# A Minibinder for a Kribbella ArsR Regulator, Edit by Edit

Our target was an ArsR family transcriptional regulator from Kribbella.

Target sequence: MSKPAMIHVTYIETTPEKLWEALTSGAFTQLYWFGRRIESDWTVGSPVRFYDSADDSLTDSGEVLLYDEPKTLAYTFKNEFLEARADEAPGRVTFTIEPAGKNVVKLQVVHDEIAEDTVEGWRNGWAPILANLKTYLETNRTLEITFS

Starting minibinder sequence: GLEEFFRDFARLLELIRSGRRSPEELEREAGEFLYEALVEEPDFEIFLYFYFMRQLRKVPAVTKRLRRRLKKVYNRAFREAERERRRRRRQ

A model of the two together, with the target as the first chain:
Amino acid sequence: MSKPAMIHVTYIETTPEKLWEALTSGAFTQLYWFGRRIESDWTVGSPVRFYDSADDSLTDSGEVLLYDEPKTLAYTFKNEFLEARADEAPGRVTFTIEPAGKNVVKLQVVHDEIAEDTVEGWRNGWAPILANLKTYLETNRTLEITFS
Amino acid sequence: GLEEFFRDFARLLELIRSGRRSPEELEREAGEFLYEALVEEPDFEIFLYFYFMRQLRKVPAVTKRLRRRLKKVYNRAFREAERERRRRRRQ
Repeated sequence: MSKPAMIHVTYIETTPEKLWEALTSGAFTQLYWFGRRIESDWTVGSPVRFYDSADDSLTDSGEVLLYDEPKTLAYTFKNEFLEARADEAPGRVTFTIEPAGKNVVKLQVVHDEIAEDTVEGWRNGWAPILANLKTYLETNRTLEITFS
Repeated sequence: GLEEFFRDFARLLELIRSGRRSPEELEREAGEFLYEALVEEPDFEIFLYFYFMRQLRKVPAVTKRLRRRLKKVYNRAFREAERERRRRRRQ
């Protein structure tokens, strides 16, 4: 229990290069990441920012830790939409991409350096995003997620 | 819980579409169900924010001003829910 983390592993019918573009281009993130457009200069130490495509408000922010295209992407990650948590330290998100067959990649997402009591909140936040990413890369459609 | 959240939010969107409620009434109703959901379902706090804000974008009757006001309502409800959860842990 000394290292709380959210870990997600999935296999996607795509190429490492297409997955990398989907993770690093705001044109793609806004489609599957529920309207959030990623922006960064993609050099180690440069800012990473996510903006709501409807009003350009900052939703999340961080700093590039590693940009090893198309294998490993890491950045710090902090939500900016919850005023009550303005003083929280950012966590760390790491995407690892490995070929896993013809036109198949294995994607691992690790979100760590987060408080233990936030892990399930992050897991439930990531789940629909990563499902949408896979669906988008495989079908060019995104999910209409509802609960009833 | 989440079932109540989805029911109450769907009703809020219908009220917004109808134009029959003042912004103050909409904010009060939103604040109430957001607070309850955030107290009862802390593991969905990130998901609920983005679902709430995304659904508001899909409704043409939701103006930029109303969306900004409802975002503030969300933040107030979140702050109050966190305080309540902390208070319950101390008891």

Every structure and every change in binding here was predicted by computation, not measured.

## Step 1: Y74R

When Y74R was introduced into the starting design, our first template, predicted binding was greatly weakened. Y74, on the binder's helix 4, had only grazed the target's L82, and the arginine variant could not be placed reliably on the target. A charge may be unwelcome beside that leucine, but so light a contact hardly explains so large a loss.

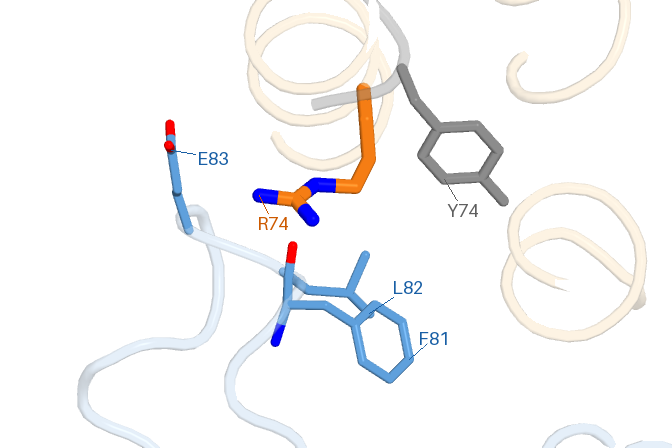
Y74R laid onto the template's pose near target F81, L82 and E83, with the old side chain gray, the new one orange and target residues blue. Here and below, any dashes link polar atoms that lie close in one sampled model; the text goes by what most predictions agree on, which may be fewer bonds.

## Step 2: D43V

Next came D43V, and modelled binding deteriorated relative to the template. D43 sat in a binder loop, resting against the target's E120 and hydrogen bonding through its backbone to the target's N124. The valine variant had no dependable pose. Valine has the same backbone groups, so perhaps its branched side chain disfavored the loop shape that presented them.

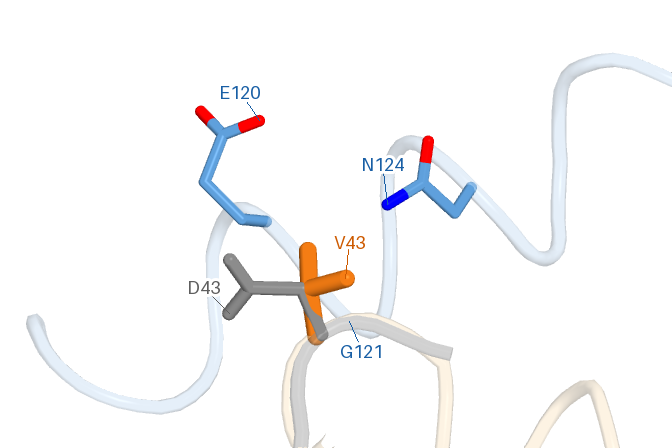
D43V laid onto the template's pose, with target E120, G121 and N124.

## Step 3: E82Y

E82Y in the binder sharply weakened computed binding. On helix 4, E82 had formed a salt bridge with the target's R85. A neutral tyrosine cannot supply that charge pairing, which plausibly accounts for the loss, although the variant's position on the target was too uncertain to inspect.

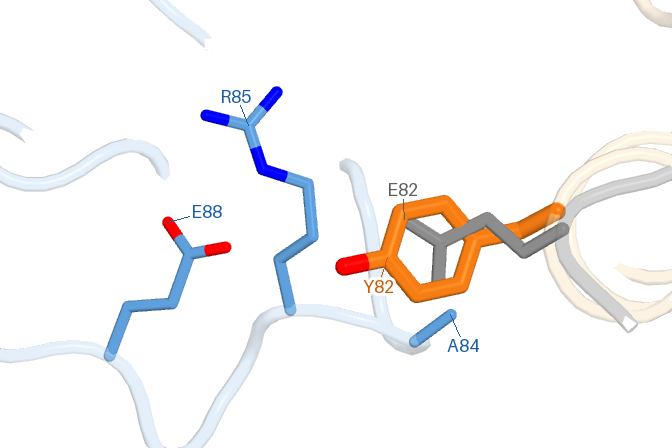
E82Y beside target A84, R85 and E88.

## Step 4: N75E

With N75E, the binder was predicted to hold the target far less tightly. N75, also on helix 4, had hydrogen bonded to the backbone of the target's F81 and E83 while leaning against E83. No trustworthy pose emerged with glutamate. It is longer, lacks the amide's hydrogen bond donor and would bring a negative charge near an acidic residue, and any of these could have mattered.

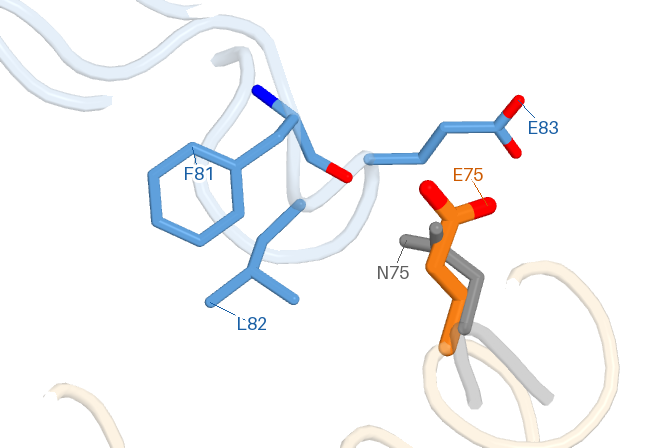
N75E with target F81, L82 and E83.

## Step 5: F44L

F44L was expected to weaken the complex considerably. In the binder's loop, F44 had lain against the target's N124, and the leucine variant found no convincing placement. Both side chains are hydrophobic, so we might infer that the size or flat face of the ring was what counted.

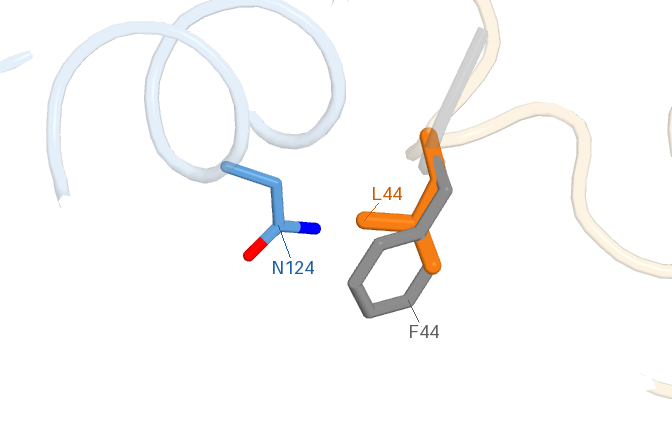
F44L laid onto the template's pose beside target N124.

## Step 6: N75L

Carrying N75L, the binder formed a modelled interaction much weaker than the template's. Leucine is close to asparagine in shape, but its side chain cannot hydrogen bond to the target's backbone at F81 and E83. The pose was again uncertain. Since leucine is uncharged, repulsion alone seemed unlikely to explain this position's sensitivity.

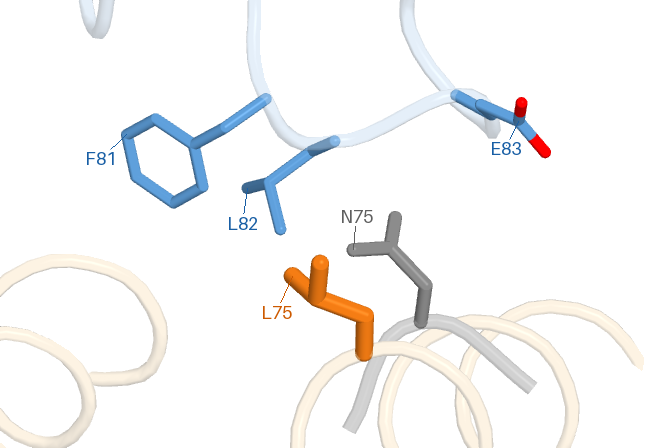
N75L near target F81, L82 and E83.

## Step 7: N75K

When N75K went into the template, predicted binding fell steeply. You might imagine lysine pairing with the target's E83, but no reliable complex appeared. Acidic, nonpolar and basic replacements had now all fared badly, suggesting that the target's backbone called for a short, neutral amide. The starting design remained our template.

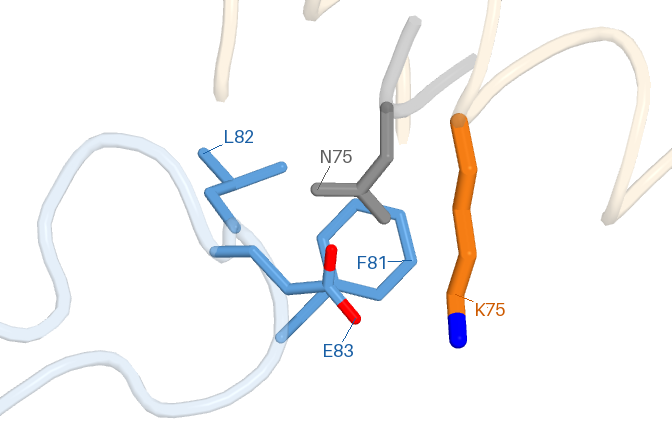
N75K alongside target F81, L82 and E83.

## Step 8: F50L

Then came F50L, and computed binding improved over the template. On the binder's helix 3, F50 had touched the target's R36, T59 and F81. Leucine kept R36 and settled against F34 and I129 instead, so a smaller, branched side chain apparently suited this largely hydrophobic patch. Elsewhere, the binder's K71 gained a salt bridge to target D55, and its Y74 came to rest on target L82. F50L was carried forward.

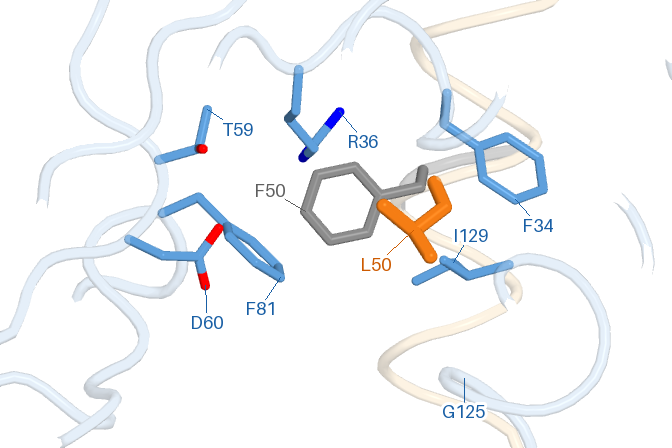
F50L among target residues including F34, R36, T59, F81 and I129.

## Step 9: Y49H

Y49H in the binder strengthened predicted binding. The tyrosine, also on helix 3, had packed against the target's F81. Histidine preserved that contact and added a hydrogen bond to the target's R36, probably because its compact ring, when neutral, offers a nitrogen that can accept one. The binder's F6 also picked up target T146. The template now held F50L and Y49H.

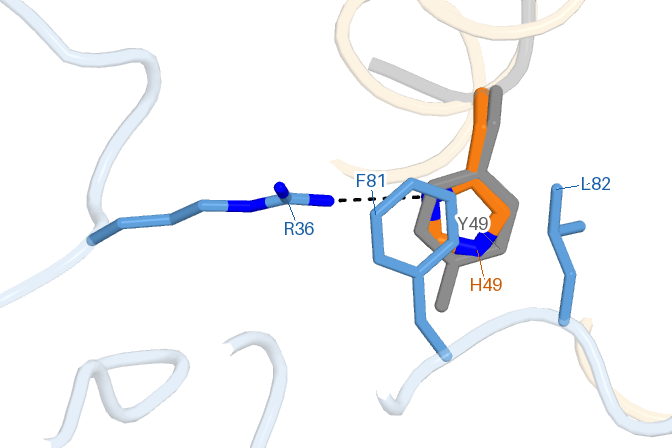
Y49H with target R36, F81 and L82.

## Step 10: L50F

With L50F, which restored the original residue, the modelled binder held the target much less tightly. Phenylalanine kept leucine's target partners, F34, R36 and I129, and added F81 and G125. Binder R57 gained a salt bridge to target D52, and binder R79 reached target A84. However, the binder's L2, F6 and F47 lost their respective contacts with F147, T146 and I145 in the target's C-terminal tail. The larger ring may have shifted the binder, gaining local contact at the tail's expense. L50 stayed.

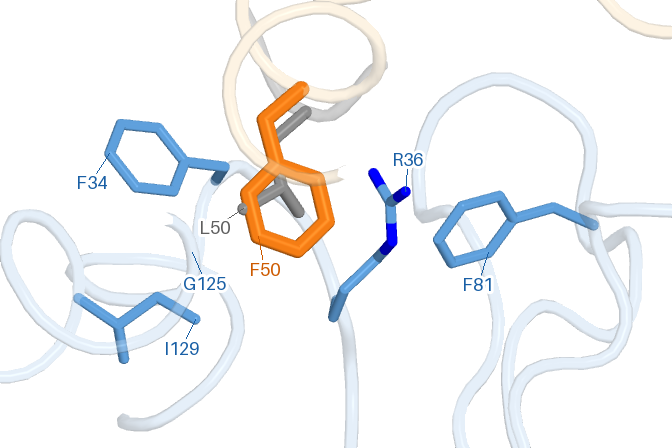
L50F among target F34, R36, F81, G125 and I129.

## Step 11: Q55R

Q55R was expected to leave the complex far weaker. Q55, on the binder's helix 3, had only brushed the target's E144. Arginine could in principle form a salt bridge there, yet the variant had no well-defined pose. The contacts did not explain this result.

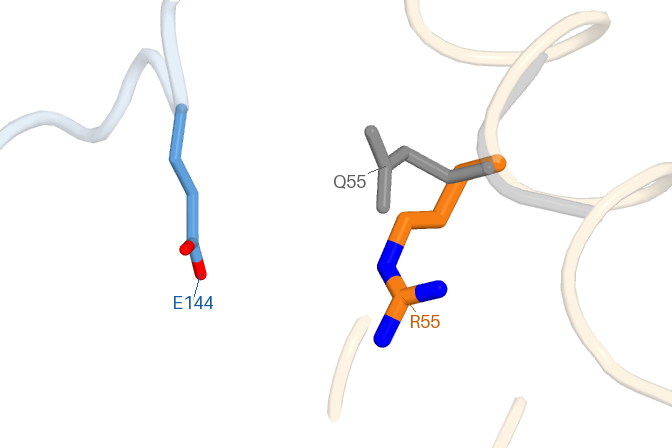
Q55R near target E144.

## Step 12: E82Y

Carrying E82Y, this time alongside H49 and L50, the binder formed a predicted interaction far weaker than the template's. Here we could see the exchange: the salt bridge to target R85 gave way to tyrosine lying against target A84. The binder's R67 also lost its salt bridges to target D52 and D55, and its N75 lost the hydrogen bond to target F81. In both backgrounds, then, a ring seemed a poor substitute for the charge.

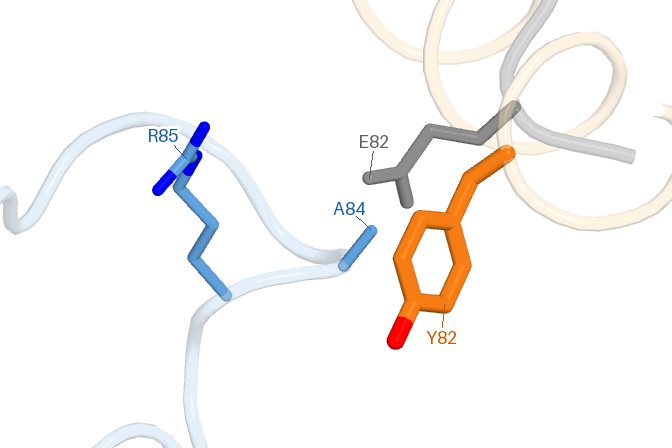
E82Y with target A84 and R85.

## Step 13: D43P

When D43P was introduced, computed binding dropped a long way. Aspartate had held the binder's loop against target E120 and N124, whereas the proline variant could not be positioned with confidence. Proline lacks a backbone NH and restricts the chain's angles. Taken with valine, it suggested that this loop depended on a geometry, or a polar side chain, that aspartate provided.

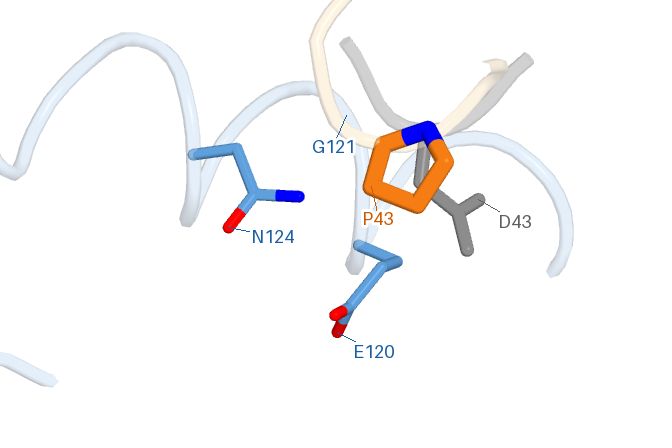
D43P beside target E120, G121 and N124.

## Step 14: F6I

With F6I, the binder was predicted to bind about as tightly as before. F6, on helix 1, had covered the target's T146 and F147, while isoleucine touched only F147. Hydrophobic contact with that ring appeared sufficient, with no clear need for an aromatic partner. The template kept F6.

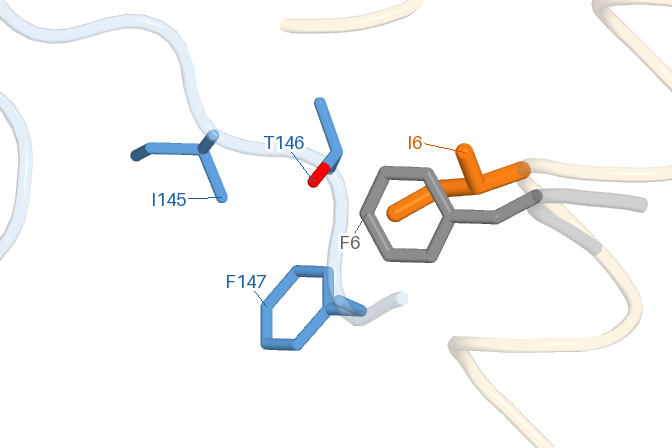
F6I with target I145, T146 and F147.

## Step 15: R54F

R54F was expected to strengthen the complex. On the binder's helix 3, arginine had leaned on the target's F34 without forming a salt bridge. Phenylalanine lay against both F34 and G35, a plausible fit, since a flat ring can meet another aromatic group and approach a glycine closely. Binder R57 also gained a hydrogen bond to target S53, and binder R67 packed against target D55. R54F joined F50L and Y49H in the template.

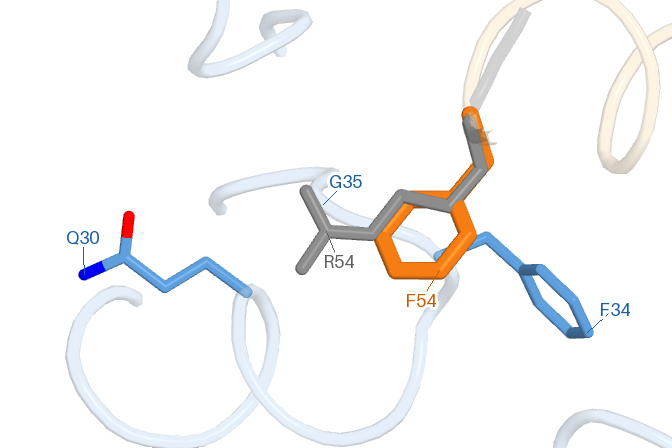
R54F near target Q30, F34 and G35.

## Step 16: A10E

Carrying A10E, the binder formed a modelled interaction that roughly matched the template's. Neither alanine nor glutamate at this helix 1 position made lasting contact with the target, which presumably explains why the new charge mattered so little. The edit was not retained.

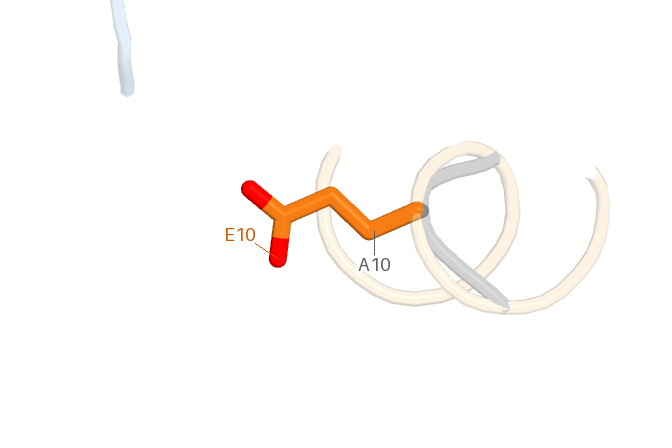
A10E, with no target residue close enough to be drawn.

## Step 17: F78L

When F78L was placed in the template, predicted binding weakened. From the binder's helix 4, F78 had spanned the target's L82, A84 and R85, but leucine reached only L82. Binder R79 and E82 gained packing against target E83 and A84, respectively, while binder F47, R67 and Y74 lost theirs against target F147, D55 and L82. This stretch of the target seemed to need the breadth of a ring, and F78 stayed.

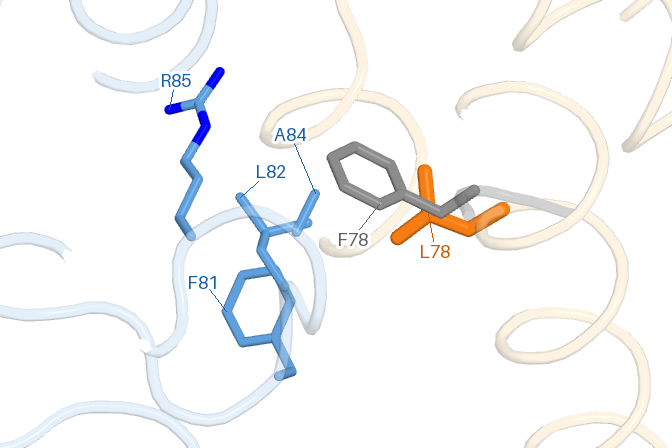
F78L with target F81, L82, A84 and R85.

## Step 18: N75D

For N75D, computed binding deteriorated against the template. Aspartate has nearly asparagine's shape, yet it merely skimmed the target's F81, and the hydrogen bonds to the F81 and E83 backbone were gone. Binder R67 also stopped packing against target D55. Length alone was apparently insufficient, and every replacement tried here pointed to the amide itself.

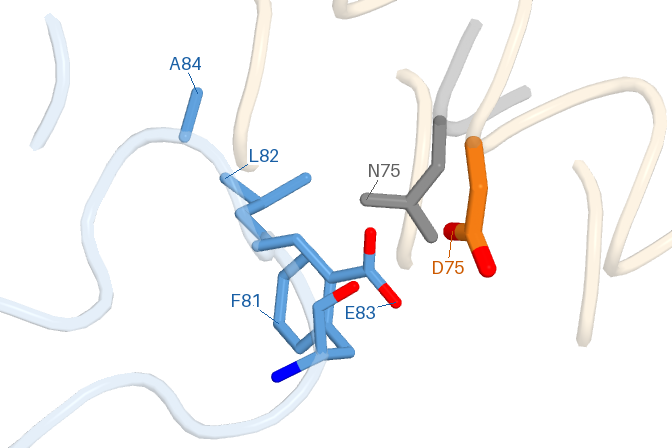
N75D beside target F81, L82, E83 and A84.

## Step 19: F54V

F54V in the binder weakened modelled binding. Valine still touched the target's F34 but no longer reached G35, and binder R67 lost its packing against target D55. Arginine had missed G35 too, so phenylalanine's advantage probably came from covering both residues, beyond simply being hydrophobic. The template kept F54.

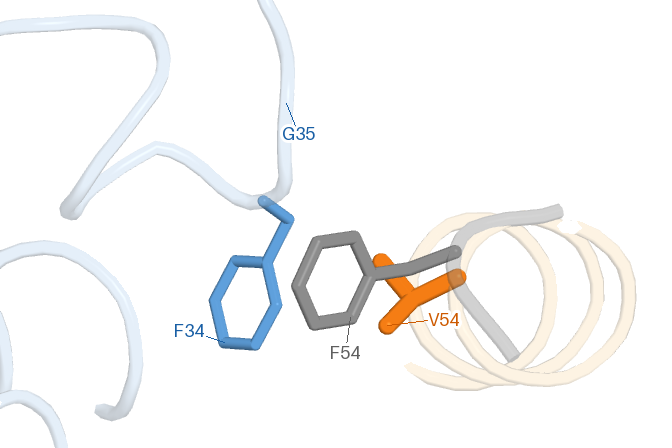
F54V with target F34 and G35.

## The design with Y49H, F50L and R54F

The best design overall was the template from step 15, whose predicted binding was far better than that of the start.

Final sequence: GLEEFFRDFARLLELIRSGRRSPEELEREAGEFLYEALVEEPDFEIFLHLYFMFQLRKVPAVTKRLRRRLKKVYNRAFREAERERRRRRRQ

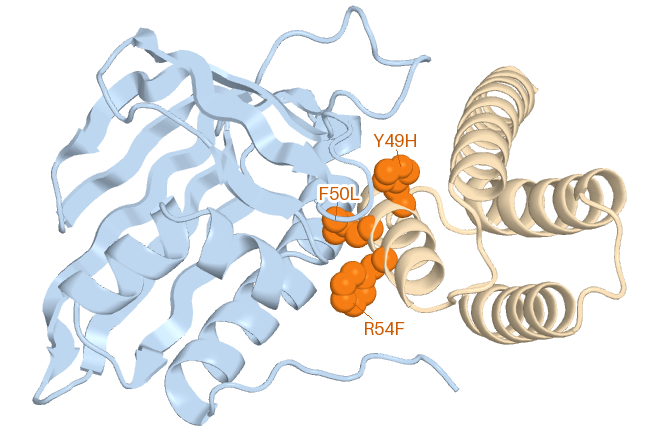
The whole final complex, with the target pale blue, the binder pale orange and the side chains that differ from the start as orange spheres.

So what did this target want from a binder? On helix 3, the predictions favored side chains fitted to their particular patch: histidine at 49 to hydrogen bond with target R36, leucine at 50 against target F34, R36 and I129, and phenylalanine at 54 across target F34 and G35. The binder's I46 added hydrophobic contact with target W122 and G125, while its L2, F6 and F47 held the target's tail. Position 6 tolerated isoleucine.

On helix 4, they favored asparagine at 75 for the target's backbone, a broad ring at 78, tyrosine at 74 and glutamate at 82, which shared target R85 with the binder's E45. The binder's basic R67, K71 and R79 met the target's acidic D52, D55 and E83, though these positions were never edited. In the binder's loop, D43 and F44 were preferred beside target N124.

The predictions argued against replacing the amide at 75, trading the charge at 82 for tyrosine, putting valine or proline at 43, and placing arginine at 55 or 74. They also disfavored swapping the rings at 44, 54 and 78 for smaller aliphatic side chains. At 50 that preference was reversed, so side chain size had to be judged one position at a time.